# A minibinder against cysteine dioxygenase type I

Target, cysteine dioxygenase type I from Actinomycetes: MTAIGRLPAPHHPSVLPSEPLNPIQLVEFTRFLADEVRSGMYPFQYDAETRWHQRLYRDQRVDVWLISWMPTQGTQLHDHGGSSGSFTVISGQLSEAVYTRTGRGAGGLRERTHQAGRSVGFDGNYVHDVRNTSDKPAVSIHAYSSPLTTMNFYDVEDGAMVRLATLDTEDPEPDFTA

Starting binder, 77 residues: GLTPIEALIVVLYLLSAAGFQFEIGDDSEETFEQALSILAGLIAYFEARGDPEDDEAIAIMKRYYAFYDRRLEKARQ

Co-folded model of the target and the binder:
Amino acid sequence: MTAIGRLPAPHHPSVLPSEPLNPIQLVEFTRFLADEVRSGMYPFQYDAETRWHQRLYRDQRVDVWLISWMPTQGTQLHDHGGSSGSFTVISGQLSEAVYTRTGRGAGGLRERTHQAGRSVGFDGNYVHDVRNTSDKPAVSIHAYSSPLTTMNFYDVEDGAMVRLATLDTEDPEPDFTA
Amino acid sequence: GLTPIEALIVVLYLLSAAGFQFEIGDDSEETFEQALSILAGLIAYFEARGDPEDDEAIAIMKRYYAFYDRRLEKARQ
């Protein structure tokens, strides 16, 4: 079956679907938006004090953020309160530590490095930490479905996650060190 | 009318409804060719309908077509 041979009977495109985006759709969403940012459609800047971030869009289904990372800037180990998500690295590189289980109840942090153009998609169980460990600035685009309302923060002790805090926040980069 | 990001959301749903199945990490020529084929059909359909309320979605479909066209070109190199 070819895609042309089974074109859908499209609804009017101006009618927004109500369903949340799944991780696969979110990856394609951030990949496309990353290209739009690189073309100059969405301006950004850097902030030496804290990660610069700007919401590009929000509705009942999806929350879209552009984030920049000066060297050493990063997050703490966290989830997204049950939301699925994606990020795509637009420029520079980002290091990511992901909590993964290795079976038999044990787990730990596994580290990855993402160059510009790389995308990550995840469901609501994903726990990670993201940081610019390079000597150059980085920029990434992030989308969450449903929109952010809560973030949980963790540490890892003896292979198990330990919840350190829960913040009710719509901001993906909360300032809780003040 | 739809904002550009709202139109992109609609385009993603239309691709899914047309049977486009993307898997994370699939950068094959076949996958990009499928996306281009579906987008070309959607663009033709909505342009023929001629409803001005579709203009932003059509514009997004054309940009998304260009996005996949660039990815296909890279994959062939």
């Amino acid at each position: 079956m070819t895609a042309i041979g089974r074109l859908p009977a499209p609804h009017h495109p101006s009618v927004l679907p109500s369903e949340p985006l799944n991780p696969i759709q979110l990856v394609e969403f951030t990949r496309f938006l990353a290209d739009e940012v690189r073309s100059g459609m969405y301006p950004f800047q850097y902030d030496a004090e804290t990660r610069w971030h700007q919401r590009l869009y929000r509705d009942q289904r999806v929350d879209v953020w552009l984030i920049s990372w000066m060297p050493t800037q990063g997050t703490q180990l966290h989830d997204h309160g049950g939301s699925s998500g994606s990020f795509t690295v637009i420029s520079g590189q980002l290091s990511e530590a992901v909590y993964t289980r290795t079976g038999r109840g044990a787990g730990g942090l596994r580290e990855r490095t993402h160059q510009a153009g790389r995308s990550v998609g995840f469901d609501g169980n994903y726990v990670h930490d993201v940081r610019n460990t390079s000597d150059k600035p980085a920029v990434s685009i992030h989308a969450y479905s449903s929109p952010l309302t809560t973030m949980n923060f963790y540490d890892v002790e003896d292979g198990a996650m330990v919840r350190l805090a829960t913040l009710d926040t719509e901001d993906p980069e909360p300032d809780f060190t003040a | 009318g739809l904002t550009p990001i709202e139109a992109l959301i609609v385009v993603l749903y239309l691709l899914s409804a047309a049977g486009f199945q993307f898997e994370i990490g699939d950068d094959s020529e076949e996958t990009f060719e499928q996306a281009l084929s579906i987008l070309a059909g959607l663009i033709a359909y909505f342009e023929a309908r001629g409803d001005p309320e579709d203009d932003e979605a059509i514009a997004i479909m054309k940009r998304y077509y260009a996005f996949y066209d660039r990815r296909l070109e890279k994959a062939r190199q």

The site centers on a target helix that presents hydrophobic F29, F32 and L33 among charged E28, R31, D35 and E36. The binder's helix 1 lies against those hydrophobic residues and target Y57, on a nearby strand. The loop after it reaches target I24 and V27, helix 2 meets target P10, and helix 3 covers target F32 and its charged neighbors.

All structures and binding outcomes here are computational predictions, and none comes from an assay. Edits are named by binder position, and each design is made from, and compared with, the best design so far.

## Helix 3 and the charged edge

Which way does predicted affinity move with R71W? Hardly at all, so the starting design stays.

In helix 3, binder R71 forms a salt bridge with target E28 but also rests against the like-charged target R31. Tryptophan makes no lasting contact, while binder F22 picks up packing on R31. Losing an attraction and a repulsion together may roughly cancel out.

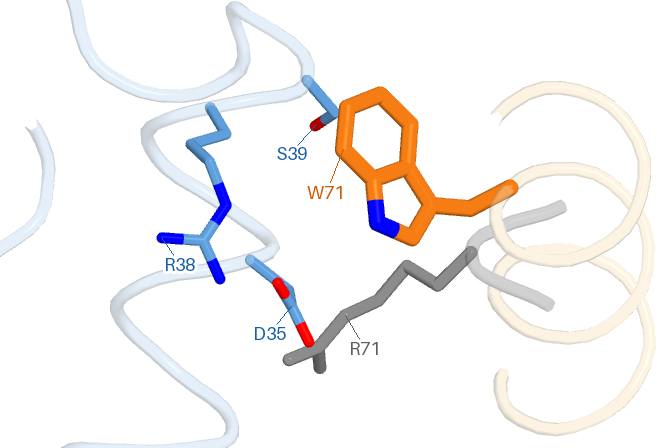
R71W near target D35, R38 and S39, with the old binder laid onto the new pose, the old side chain in gray, the new in orange and target residues in blue. Throughout, dashed lines are the polar contacts of just the one model drawn; some don't hold up in repeat predictions, and the text doesn't count them.

Is the Y64E design worth pursuing? No, it is predicted to bind far worse.

Binder Y64, also in helix 3, lies against target F32. With glutamate, the binder has no reliable placement, so new contacts are unknown. A charge probably makes a poor substitute for a ring beside that hydrophobic side chain, especially with acidic target E28 and E36 nearby.

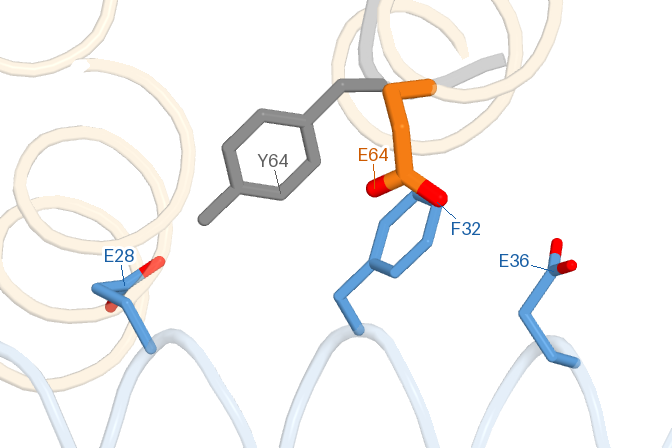
Y64E laid onto the earlier design's pose, beside target E28, F32 and E36.

## Helix 1 and its flanking loops

What would you expect from L14M? Expect weaker binding.

Binder L14 in helix 1 only grazes target P8. Methionine packs against target P10, and binder L2 gains contact with target P13. These added contacts do not explain the decline.

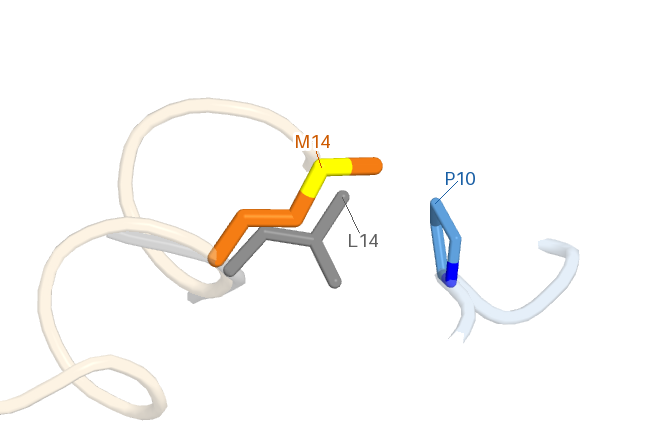
L14M beside target P10.

Do L2E, L12K and F22H together damage the interface? Yes, predicted binding suffers greatly.

Binder L2, in the opening loop, has no steady partner, L12 in helix 1 sits against target F29, and F22 in the following loop covers target I24 and E28. The edited binder cannot be placed with confidence. A lysine charge against F29 is a plausible cause, but the three edits cannot be separated.

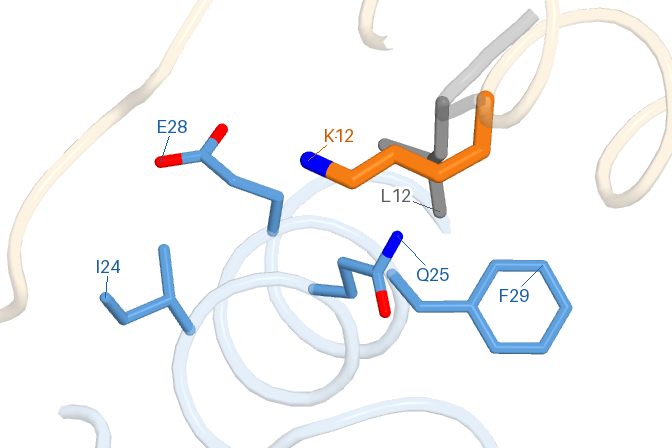
L12K among target I24, Q25, E28 and F29.

In which direction does L12I move predicted affinity? Sharply upward, and this becomes the best design so far.

Isoleucine keeps leucine's contact with target F29 and also reaches target Q25. Elsewhere, binder I9 gains packing on target V62 and binder S16 forms a hydrogen bond to Q25. Isoleucine is similarly hydrophobic but branches closer to the backbone, which may let helix 1 seat more snugly. The designs that follow carry L12I.

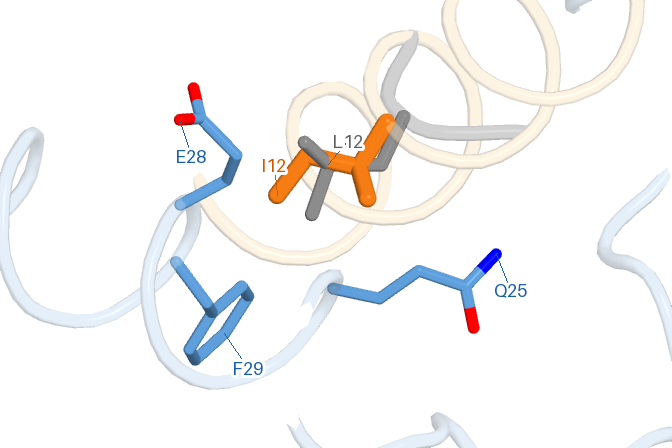
L12I with target Q25, E28 and F29.

Is L8W worth pursuing for binding? No, its computed binding is far weaker.

Binder L8 in helix 1 nestles among target F29, F32 and L33. Tryptophan keeps F29 and L33 but trades F32 for target E36, while binder R63 gains packing on target E36 and M41. The large ring probably fits poorly in this central hydrophobic patch.

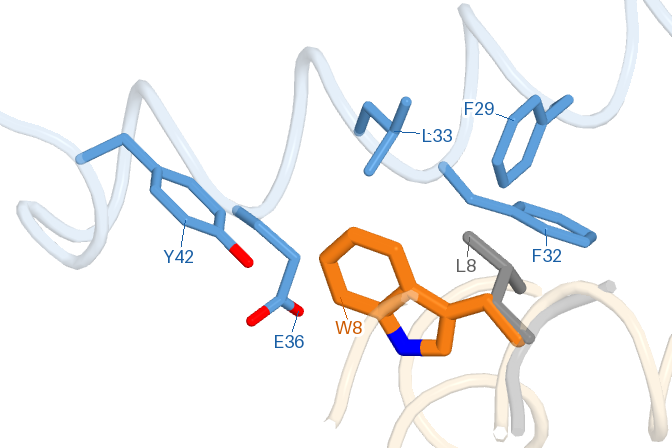
L8W among target F29, F32, L33, E36 and Y42.

## The rim and the loop after helix 1

What should happen if D54S is applied? Expect roughly unchanged binding, so the edit is not kept.

Binder D54 in helix 3 has no stable contact, whereas serine hydrogen-bonds to H11 in a target loop. Such a peripheral bond may be worth little because water can satisfy the same groups.

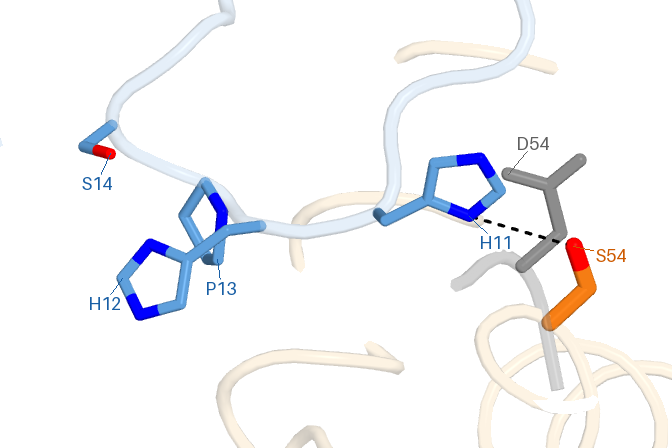
D54S near target H11, H12, P13 and S14.

Can you tell whether F20N harms the interface? Yes, binding is predicted to suffer.

Neither side chain at this loop position touches the target steadily, yet the binder shifts. Binder I5, F22 and I24 lose their packing on target L56, E28 and V27, respectively, although binder R63 gains packing on target E36. Phenylalanine may help hold the loop in shape in a way that polar asparagine cannot.

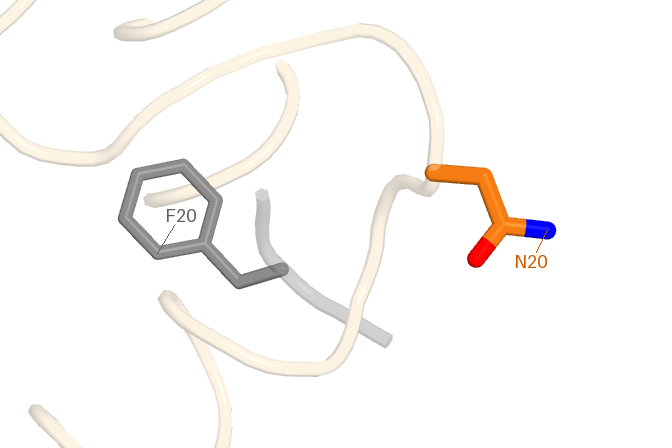
F20N, with the old binder laid onto the new pose and no target residue near enough to draw.

Where does modelled affinity go with F22N? Downward.

Binder F22 lies against target I24 and E28, and asparagine holds neither. The pose shifts, bringing binder P4, I5 and I12 onto target M41, L33 and F32, respectively. Meanwhile binder I9 leaves target V62, binder I24 leaves target V27, and binder S16 loses its bond to target Q25. Nonpolar packing at position 22 seems to help anchor the loop.

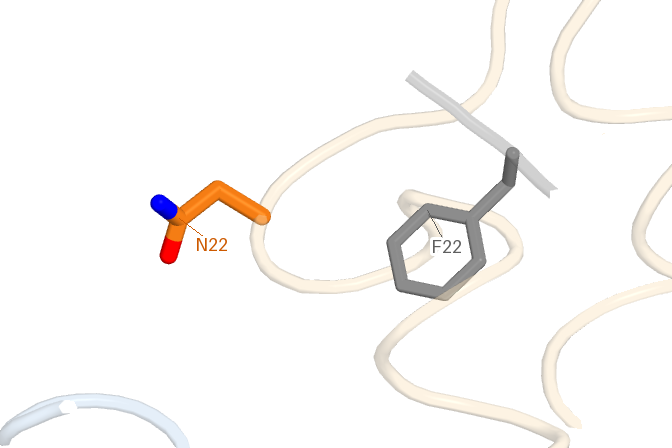
F22N, with the old binder laid onto the new pose and no target residue within drawing range.

## The helices against the target's strands and loops

Is a design combining I9A, F46Y and Y64M worth taking further? No, it is predicted to bind worse.

Binder I9 in helix 1 contacts target F29, Y57 and V62. Alanine merely brushes target F29 and R61, and binder I12 loses F29 as well. In helix 2, F46Y retains target P10 and adds a hydrogen bond to the backbone of target P8. Y64M retains target F32 but drops the hydrogen bond that tyrosine makes to target E28 in the best design so far. A hollow left at position 9 could explain the loss, though this design isolates no edit.

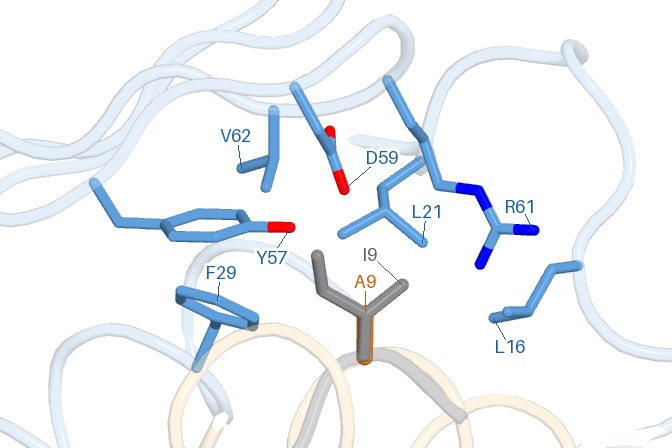
I9A with target L16, L21, F29, Y57, D59, R61 and V62.

What would you expect L2Y to do? Expect it to weaken binding.

In the binder's opening loop, leucine skims target P13, while tyrosine skims target H11 and L16. Such faint contacts offer no clear explanation.

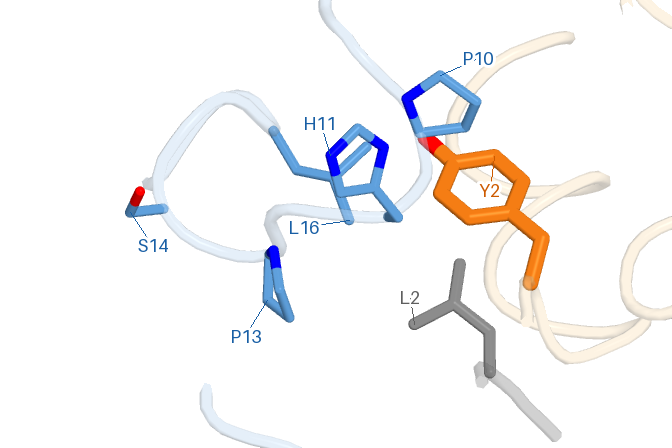
L2Y near target P10, H11, P13, S14 and L16.

Does combining S16N, A17Y and E53L damage the interface? Yes, modelled binding falls steeply.

In helix 1, binder S16 hydrogen-bonds to target Q25 and A17 lightly touches target L7, while E53 in helix 3 has no regular partner. No dependable pose emerges after the edits. Larger side chains at 16 and 17 may crowd the interface, but any of the three could contribute.

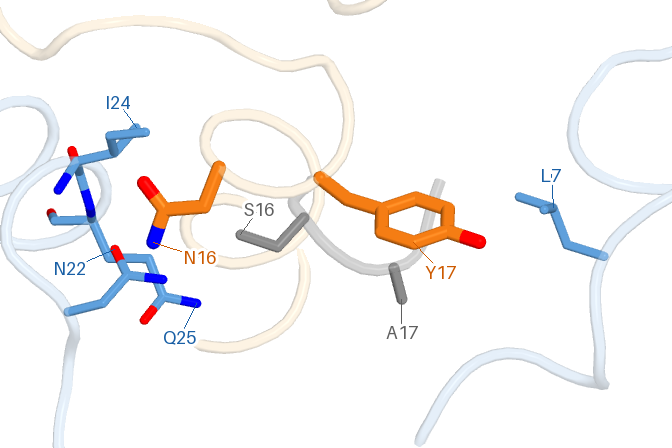
A17Y and S16N laid onto the earlier design's pose, near target L7, N22, I24 and Q25.

Which way does E6F send predicted affinity? Down.

Binder E6 in helix 1 rests against target Y57. Phenylalanine keeps that contact and adds target L16, while binder R63 and Y64 gain packing on target E36 and E28, respectively. These gains do not account for the result. One possibility is that the position suits a polar group, since glutamate hydrogen-bonds to Y57 in the starting design.

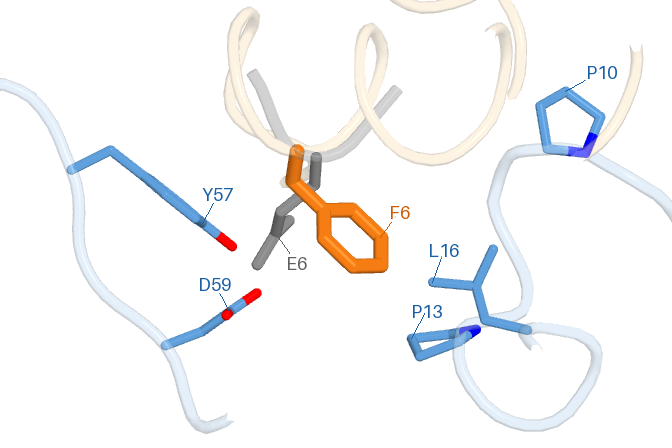
E6F with target P10, P13, L16, Y57 and D59.

## Around target F32 and E28

Is Y64M worth pursuing by itself? Yes, it is predicted to bind better, and it joins L12I in the best design so far.

Methionine preserves tyrosine's packing on target F32. The hydrogen bonds from binder Y64 and Y68 to target E28 disappear, and binder R63 gains packing on target E36. Taken with Y64E, this suggests that hydrophobic contact matters most here, with flexible methionine perhaps fitting better than a ring. It also points to I9A or F46Y as the likely liability in the earlier combination.

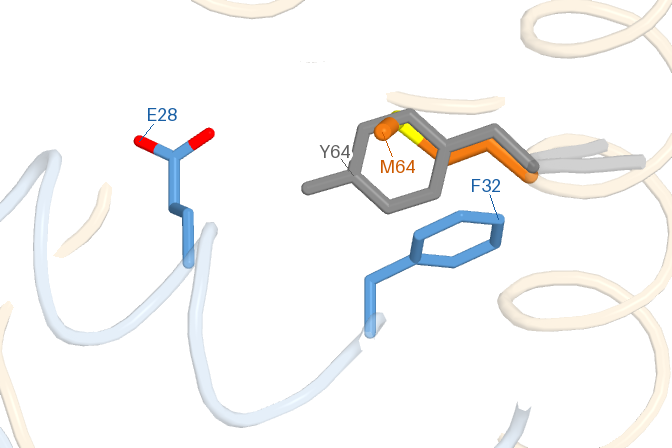
Y64M beside target E28 and F32.

What would you expect from L8A, F22P and A57L together? Expect stronger binding, and all three are kept.

At binder position 8, alanine retains target F29 and F32 but gives up L33. In the loop, proline retains target I24 and E28 but gives up V27 and R31, which F22 also reaches in the preceding design. Neither residue at position 57 in helix 3 steadily touches the target. Binder S16 gains packing on target Q25, and binder Y68 regains its bond to target E28. Less bulk at 8, a stiffer loop or better packing within the binder could each help, and none can be credited alone.

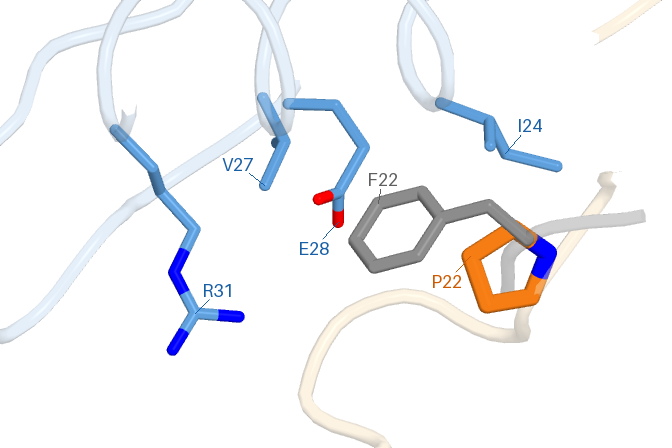
F22P with target I24, V27, E28 and R31.

## The whole interface

The best design overall carries L8A, L12I, F22P, A57L and Y64M, and is predicted to bind far better than the start, with a confidently modelled interface.

Its sequence: GLTPIEAAIVVIYLLSAAGFQPEIGDDSEETFEQALSILAGLIAYFEARGDPEDDELIAIMKRMYAFYDRRLEKARQ

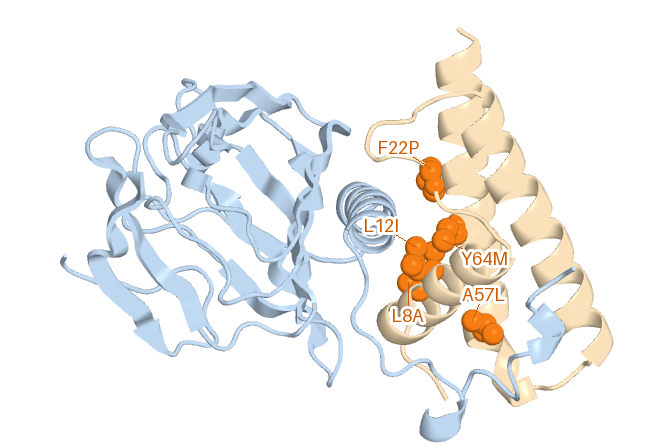
The final complex, with the target in pale blue, the binder in pale orange and side chains that differ from the start as orange spheres.

The predictions favor a closely fitted hydrophobic face over target F29, F32 and Y57, carried by binder I5, A8, I9, I12, I60, M64 and F67. The clearest single gains come from isoleucine at 12 and methionine at 64. Alanine at 8, proline at 22 and leucine at 57 are supported only as a group.

Around that face, the favored design keeps nonpolar loop residues at 20, 22 and 24. Binder E6, S16 and Y68 hydrogen-bond to target Y57, Q25 and E28, respectively, and binder D27, R63 and R70 form salt bridges with target R31, E36 and D35.

The predictions disfavor tryptophan at 8, glutamate at 64, asparagine at 20 or 22, tyrosine at 2, phenylalanine at 6 and methionine at 14. Less certainly, the combined edits warn against a charge at 12, a small residue at 9 and added bulk at 16 and 17. Extra contacts at the rim bring no predicted gain by themselves, so fit at the hydrophobic center appears to matter most.